# Nanobody design against a glutaredoxin-related protein

The target is a glutaredoxin-related protein from bacteria of the candidate phyla, and the sequence shown may be one domain of it. The site comprises a helix and the loops on either side.

Target sequence: MMRVIIYTTPTCRSCGVAKQFLAERGVGFTEYDISKDQKKMVELVSRTGRASVPIIEIDGDFIVGFDKHRLAKKLGLL

Starting nanobody (VHH, 125 residues): QVQLVESGGGVVQPGRSLRLSCAASGSISRIKIMGWYRQAPGKQRELVASIDVGTGSTNYADSVKGRFTISRDNSKNTMYLQMNSLKPEDTAVYYCYALVLSSPDPDLSDAYLYWGQGTQVTVSS

A model of the two together, with the target as the first chain:
Amino acid sequence: MMRVIIYTTPTCRSCGVAKQFLAERGVGFTEYDISKDQKKMVELVSRTGRASVPIIEIDGDFIVGFDKHRLAKKLGLL
Amino acid sequence: QVQLVESGGGVVQPGRSLRLSCAASGSISRIKIMGWYRQAPGKQRELVASIDVGTGSTNYADSVKGRFTISRDNSKNTMYLQMNSLKPEDTAVYYCYALVLSSPDPDLSDAYLYWGQGTQVTVSS
């Protein structure tokens, strides 16, 4: 079972698009609001070099931003 | 570029207090988070405390909650860590850090971590 986590903030417009993409394809995911967790934000920056959301983690691999093609490939939907 | 200078470390007996300072200079307008990590000998750095510069929201490691207080003086661009009820296990090098955004729009921003050189805190009888 793939573990999918999407890191978001309340003001992130593209995060809603990413969540809808996953939901439409029946992909379960955990949403993590990083605006409430400064430690997680620092950890993500140290690993990815970005503070921008969405960040999508799939089995420990990070996709920064909403990359529809890369997400589909990682999820085995292509 | 951001420069961070820590001060206030020292040797104290258990149960005593210290106040650490971290002065920030350079391109400080885009600092999002400031905080403290510590590293004991032979261990990895661990988070101690952090503060969101814009909102004032704070975060603490469980091991220091109720004993340590992080604060910031915006007029001096200085962050403080008040460390009360110090224990031998608090012995470490304490590093100030800053998370800096490359632009005001976080959706389009790279982020950078800057670290100070560290200040030694030793708690022993």

All structures here are modelled, and every verdict reflects a prediction of interface quality rather than a measurement of affinity. Numbering is sequential along each chain and follows no antibody scheme. Each step makes substitutions in the binder and is compared with the current lead, the best design so far.

1. Proline goes in place of Ile33 in CDR1. The starting design has no reliable placement on the target, so its contacts are unknown. The variant is inferior by the score and is dropped. It cannot be placed either, though proline's rigid backbone may suit this position poorly.

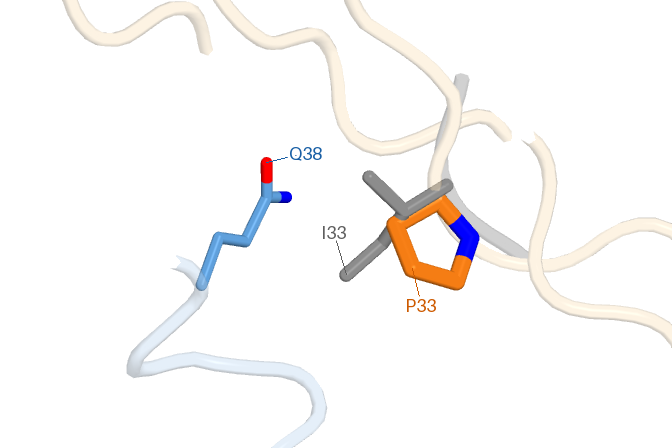
Proline (new, orange) in place of Ile33 (old, gray) with target Gln38 (blue), the old binder overlaid on the new pose. The close-ups each come from a single predicted structure, whose polar contacts are dashed; the text follows the consensus of the predictions, so the two can differ.

2. Threonine is tried in place of Leu99, a CDR3 residue with no known partners. Computed binding goes down, and leucine stays. The pose remains uncertain, so lost hydrophobic surface is only a possible cause.

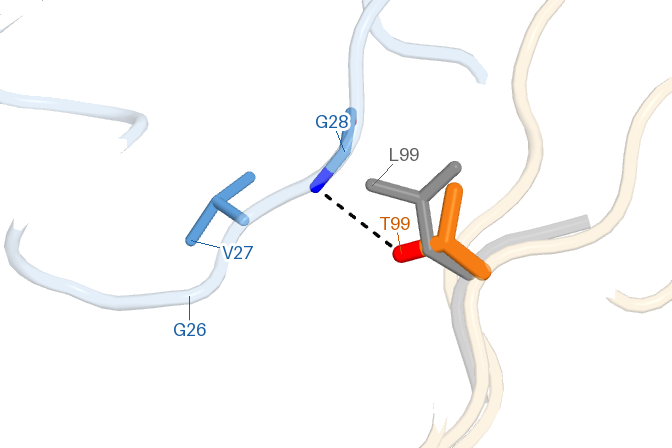
Threonine in place of Leu99 with target Gly26, Val27 and Gly28, the old binder overlaid on the new pose.

3. This step puts valine in place of Ile51 and asparagine in place of Ser57 in CDR2, with serine in place of Asp107 and proline in place of Asp110 in CDR3. Their original contacts are unknown. Computed binding is essentially unchanged, and the starting design remains the current lead. No dependable pose emerges.

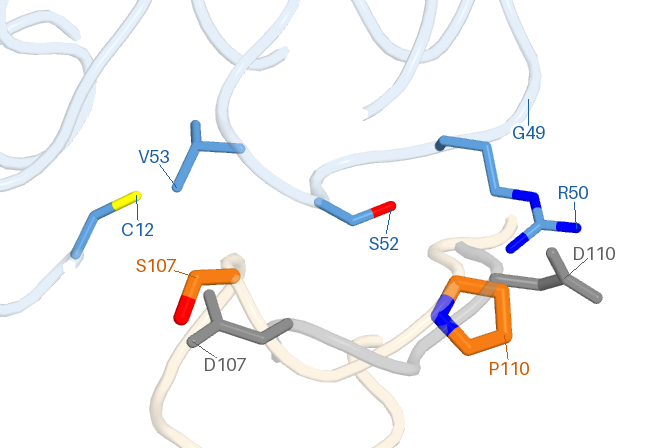
Serine in place of Asp107 and proline in place of Asp110, with target Cys12, Gly49, Arg50, Ser52 and Val53.

4. Arginine goes in place of Ile33, whose partners are still undefined. By the score, the result is inferior, and it is set aside. A long, charged side chain may be unwelcome here, but there is no trustworthy pose to check.

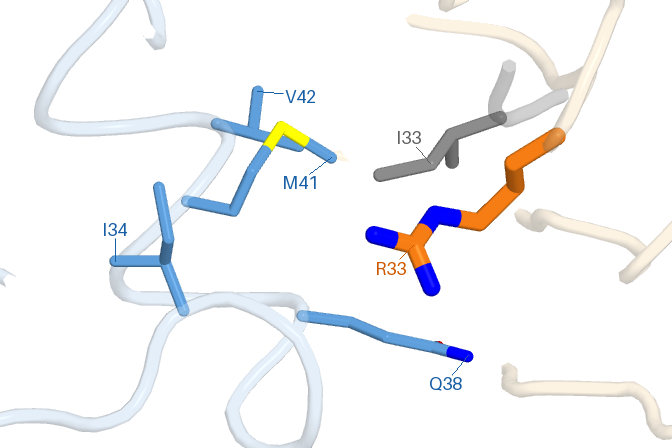
Arginine in place of Ile33, with target Ile34, Gln38, Met41 and Val42.

5. Leucine in place of Ile33 comes with isoleucine in place of Pro106 in CDR3, neither original having known contacts. Computed binding goes up, and this becomes the current lead. The binder now has a well-defined pose, with Leu33 against target Gln38 and Met41, and Ile106 against target Met41 and Ala51. Hydrophobic packing around the methionine probably helps, though neither substitution can be credited alone.

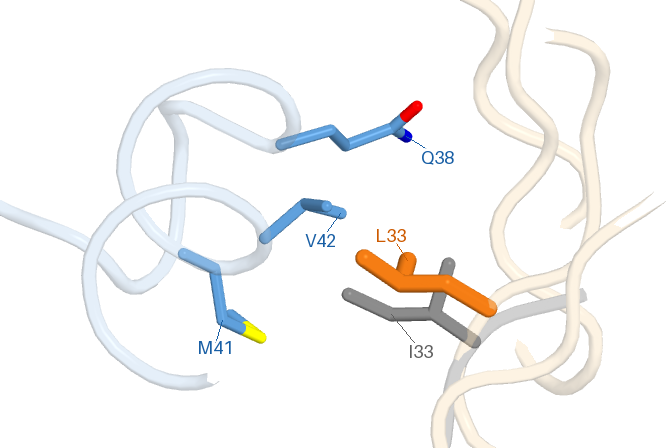
Leucine in place of Ile33, with target Gln38, Met41 and Val42.

6. Valine goes in place of Ala111 in CDR3. The alanine nestles against target Val45, Arg50 and Ala51 and shares a backbone-to-backbone hydrogen bond with target Gly49. Computed binding goes down sharply, so alanine stays. The pose becomes uncertain, suggesting that a branched side chain cannot fit where the backbones come so close.

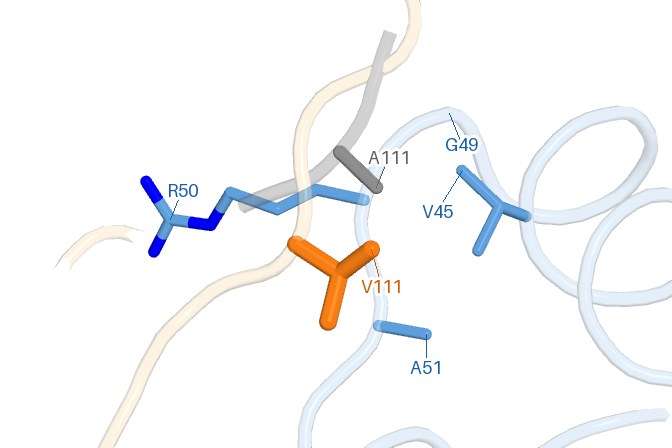
Valine in place of Ala111, with target Val45, Gly49, Arg50 and Ala51.

7. CDR3 receives phenylalanine in place of Tyr97, glutamate in place of Asp110, phenylalanine in place of Tyr112 and alanine in place of Leu113. Tyr97 rests on target Val42, Asp110 forms a salt bridge with target Arg50, Tyr112 grazes target Val45, and Leu113 covers target Val42, Val45 and Ser46. The combination is inferior by the score and is discarded. It has no reliable pose. Losing leucine's coverage of the helix is a plausible cause, but the effects cannot be separated.

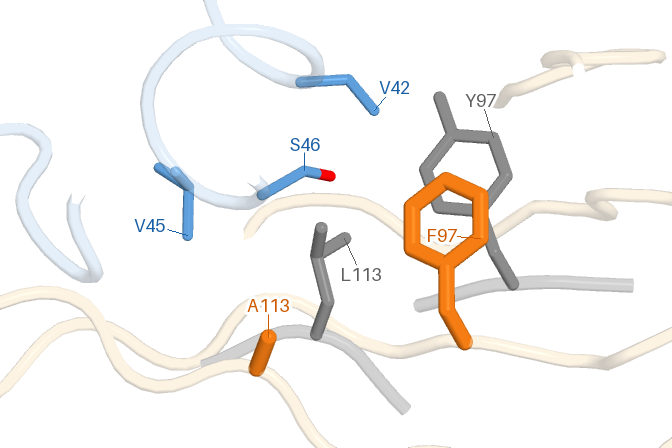
Alanine in place of Leu113 and phenylalanine in place of Tyr97, with target Val42, Val45 and Ser46.

8. Phenylalanine is tried in place of Leu99, which now lies against target Met41, Val42 and Val45. The variant is far inferior by the score, and leucine is retained. The model no longer settles on a pose, perhaps because the ring is too bulky for this hydrophobic patch.

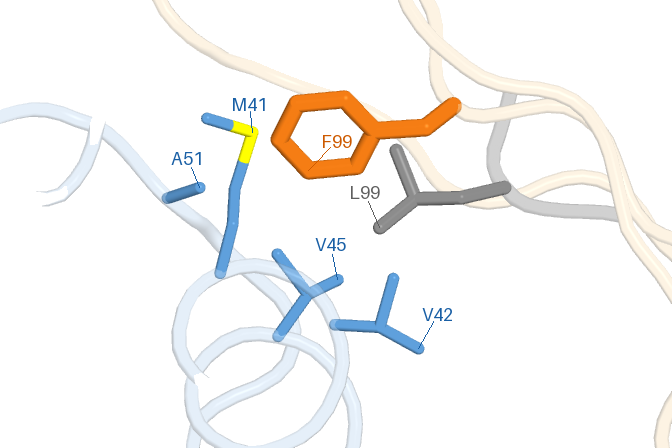
Phenylalanine in place of Leu99, with target Met41, Val42, Val45 and Ala51.

9. CDR1 takes valine in place of Lys32 and glutamine in place of Leu33. The lysine brushes target Met41, while the leucine sits against target Gln38 and Met41. Computed binding goes down steeply, and neither is kept. Placement is again uncertain. A polar amide may be a poor partner for the methionine, although the valine could also be responsible.

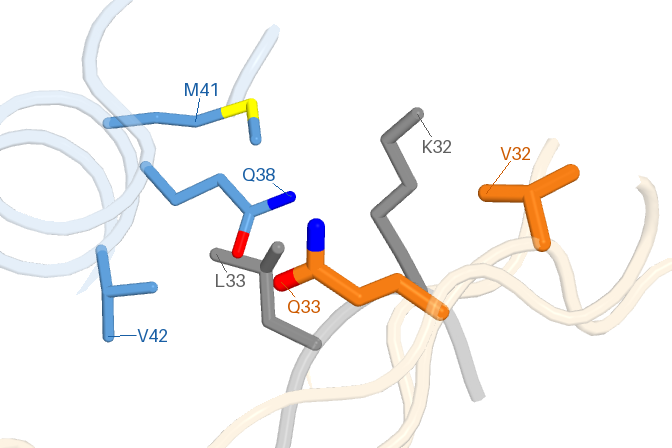
Glutamine in place of Leu33 and valine in place of Lys32, with target Gln38, Met41 and Val42.

10. Proline goes in place of Tyr112, which only skims target Val45. By the score this is far inferior, and the current lead stands. No clear pose remains. So light a contact hardly explains the loss, but proline may distort the backbone between binder Ala111 and Leu113.

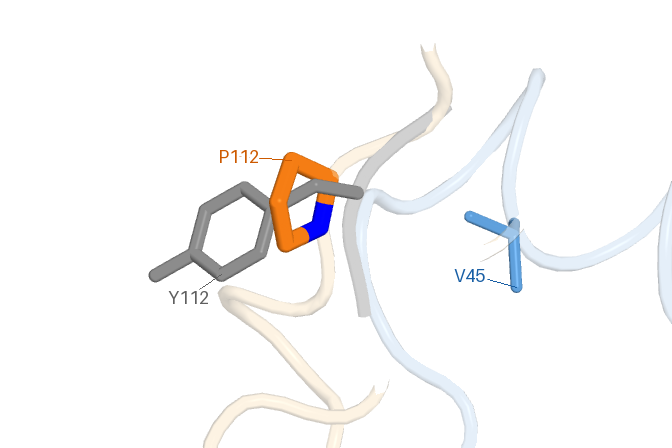
Proline in place of Tyr112 with target Val45, the variant overlaid on the earlier pose.

11. This step combines serine in place of Asp52 in CDR2 with valine in place of Ile106, alanine in place of Ser109 and valine in place of Tyr112 in CDR3. Ile106 presses on target Met41 and Ala51. The others make faint contacts: Asp52 with target Gln38, Ser109 with target Arg50, Ala51 and Ser52, and Tyr112 with target Val45. Computed binding goes down, and the set is dropped. With the pose unresolved, no single cause can be identified.

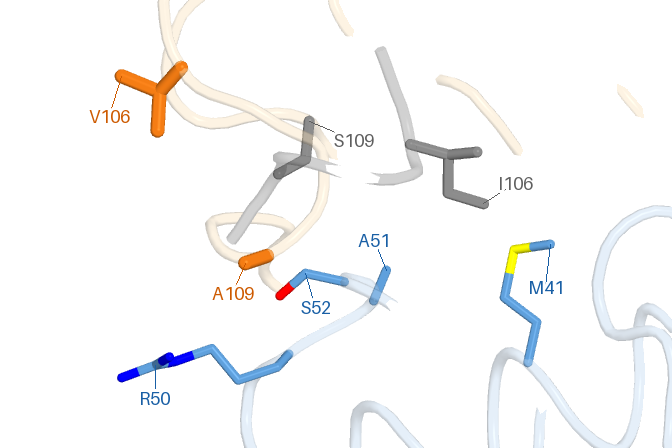
Alanine in place of Ser109 and valine in place of Ile106, overlaid on the earlier pose with target Met41, Arg50, Ala51 and Ser52.

12. Glutamine goes in place of Asp107, which lightly touches target Thr9, Thr11, Cys12, Ser52 and Val53. The variant is far superior by the score and becomes the current lead. Gln107 hydrogen-bonds to the backbone of target Val53. Longer than aspartate, neutral and able to donate hydrogen bonds, it probably matches that backbone better.

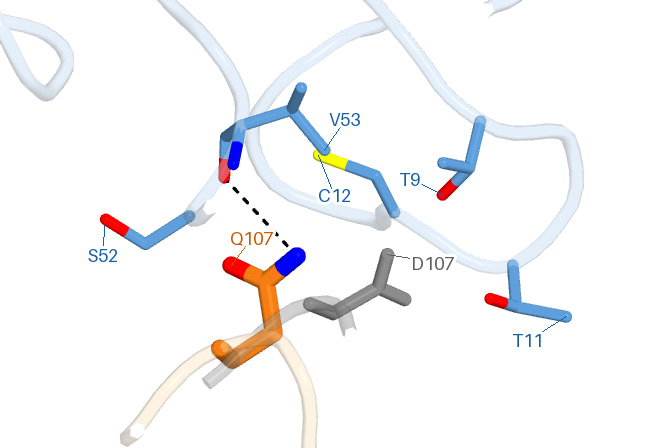
Glutamine in place of Asp107, with target Thr9, Thr11, Cys12, Ser52 and Val53.

13. Leucine in place of Ile106 is paired with aspartate in place of Gln107. The isoleucine leans on target Ala51, and the glutamine bonds to target Val53. Computed binding goes down greatly, so both are rejected. The pose is uncertain, and undoing step 12 likely explains much of the loss. Leucine may contribute, since isoleucine gives a defined pose alongside aspartate in step 5.

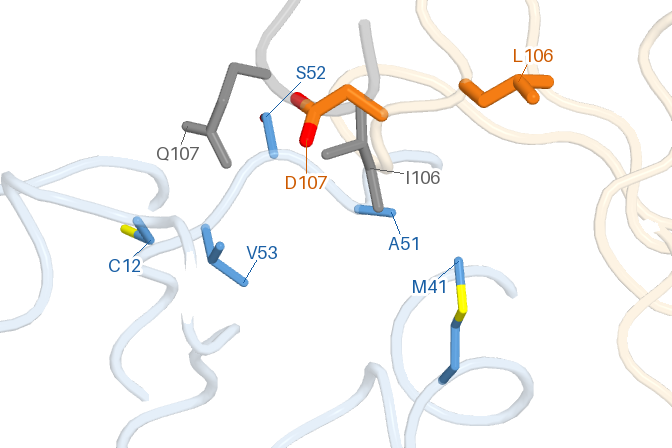
Aspartate in place of Gln107 and leucine in place of Ile106, overlaid on the earlier pose with target Cys12, Met41, Ala51, Ser52 and Val53.

14. Leucine is tried in place of Tyr112, still in marginal contact with target Val45. The result is far inferior by the score, and tyrosine stays. Leucine grazes the same valine, while binder Asp110 gains packing with target Arg50 and binder Asn59 loses it with target Gln38. These shifts do not readily explain so large a drop. Tyrosine may instead support the shape of CDR3.

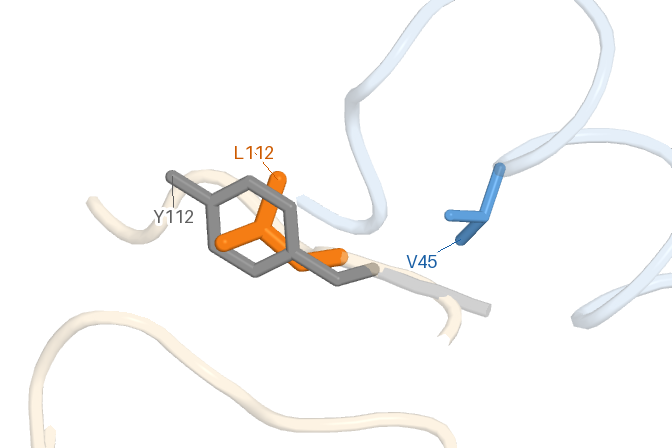
Leucine in place of Tyr112, with target Val45.

15. Glutamine goes in place of Tyr97, which rests on target Val42. Computed binding goes up, giving a new current lead. Gln97 scarcely reaches that valine, and binder Tyr37 also stops packing against it, but binder Gln107 and Ser109 gain backbone hydrogen bonds to target Arg50. Removing the ring may let CDR3 settle better against the target loop.

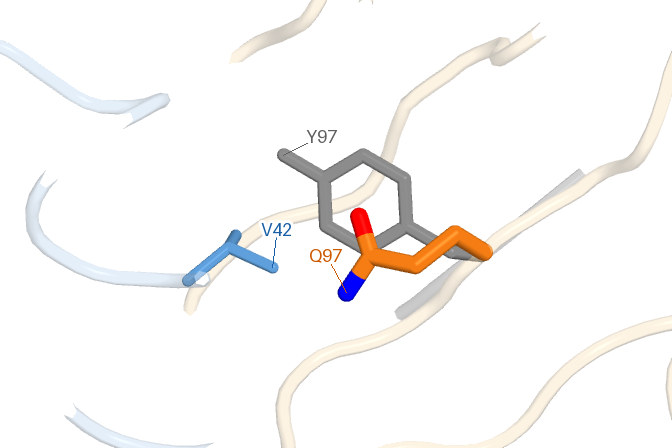
Glutamine in place of Tyr97, with target Val42.

16. Valine goes in place of Leu108, a CDR3 residue that brushes target Arg50. The variant is inferior by the score and is not kept. Val108 instead skims target Ser52. Binder Asp110 gains a salt bridge with target Arg50, but both hydrogen bonds from step 15 disappear, as does Gln107's packing against target Ser52. Branching close to the backbone may shift the loop.

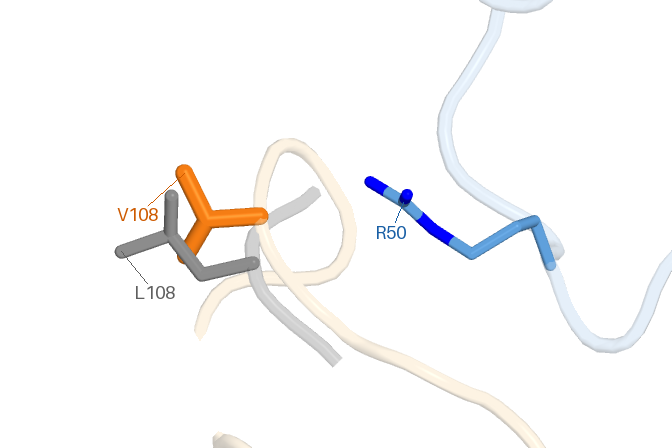
Valine in place of Leu108, with target Arg50.

17. This step puts tyrosine in place of Arg30 in CDR1, leucine in place of Ser57 and serine in place of Thr58 in CDR2, and serine in place of Leu108. Arg30 has no consistent target contact, Ser57 hydrogen-bonds through its backbone to target Gln38, and Thr58 and Leu108 graze target Gln38 and Arg50, respectively. The combination is superior by the score and is carried forward. Contacts at all four positions are unchanged, leaving the gain unexplained.

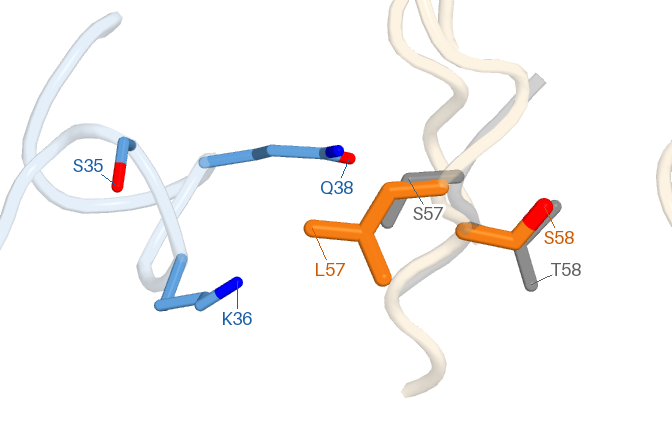
Leucine in place of Ser57 and serine in place of Thr58, with target Ser35, Lys36 and Gln38.

The design from step 17 is the best overall, far superior to the start by the score and with a confidently predicted interface. Its new residues are Tyr30, Leu33, Leu57, Ser58, Gln97, Ile106, Gln107 and Ser108.

Final sequence: QVQLVESGGGVVQPGRSLRLSCAASGSISYIKLMGWYRQAPGKQRELVASIDVGTGLSNYADSVKGRFTISRDNSKNTMYLQMNSLKPEDTAVYYCQALVLSSPDIQSSDAYLYWGQGTQVTVSS

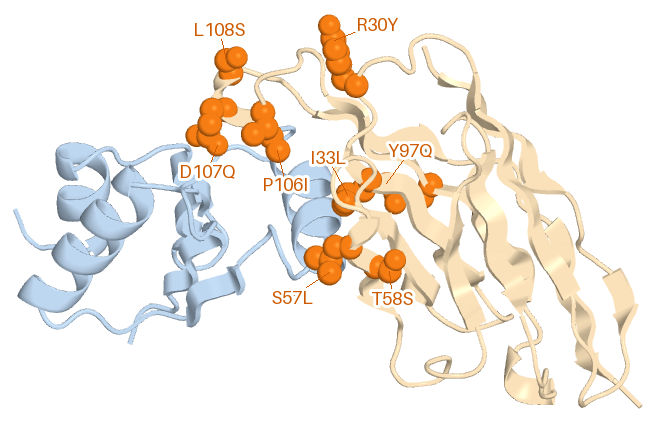
The final complex, with the target pale blue, the binder pale orange and side chains that differ from the start as orange spheres.

On the target helix, the predictions favor medium-sized aliphatic side chains. Binder Leu33, Leu99 and Leu113 together cover target Met41, Val42 and Val45, flanked by binder Lys32 on target Met41 and binder Leu47 on target Lys39. Target Gln38 takes hydrogen bonds from binder Ser50 and Asn59 and from the backbone at positions 51 and 57.

Along the following target loop, they favor a close CDR3 fit: isoleucine at 106 against target Ala51, glutamine at 107 reaching the backbone of target Val53, a small alanine at 111 beside target Gly49, and backbone hydrogen bonds from 107 and 109 to target Arg50. They also prefer glutamine to tyrosine at 97. They disfavor added bulk at binder positions 99 and 111, aspartate at 107, valine at 108, and proline or leucine in place of Tyr112. Less certainly, they argue against threonine at 99 and against proline or polar side chains at 33.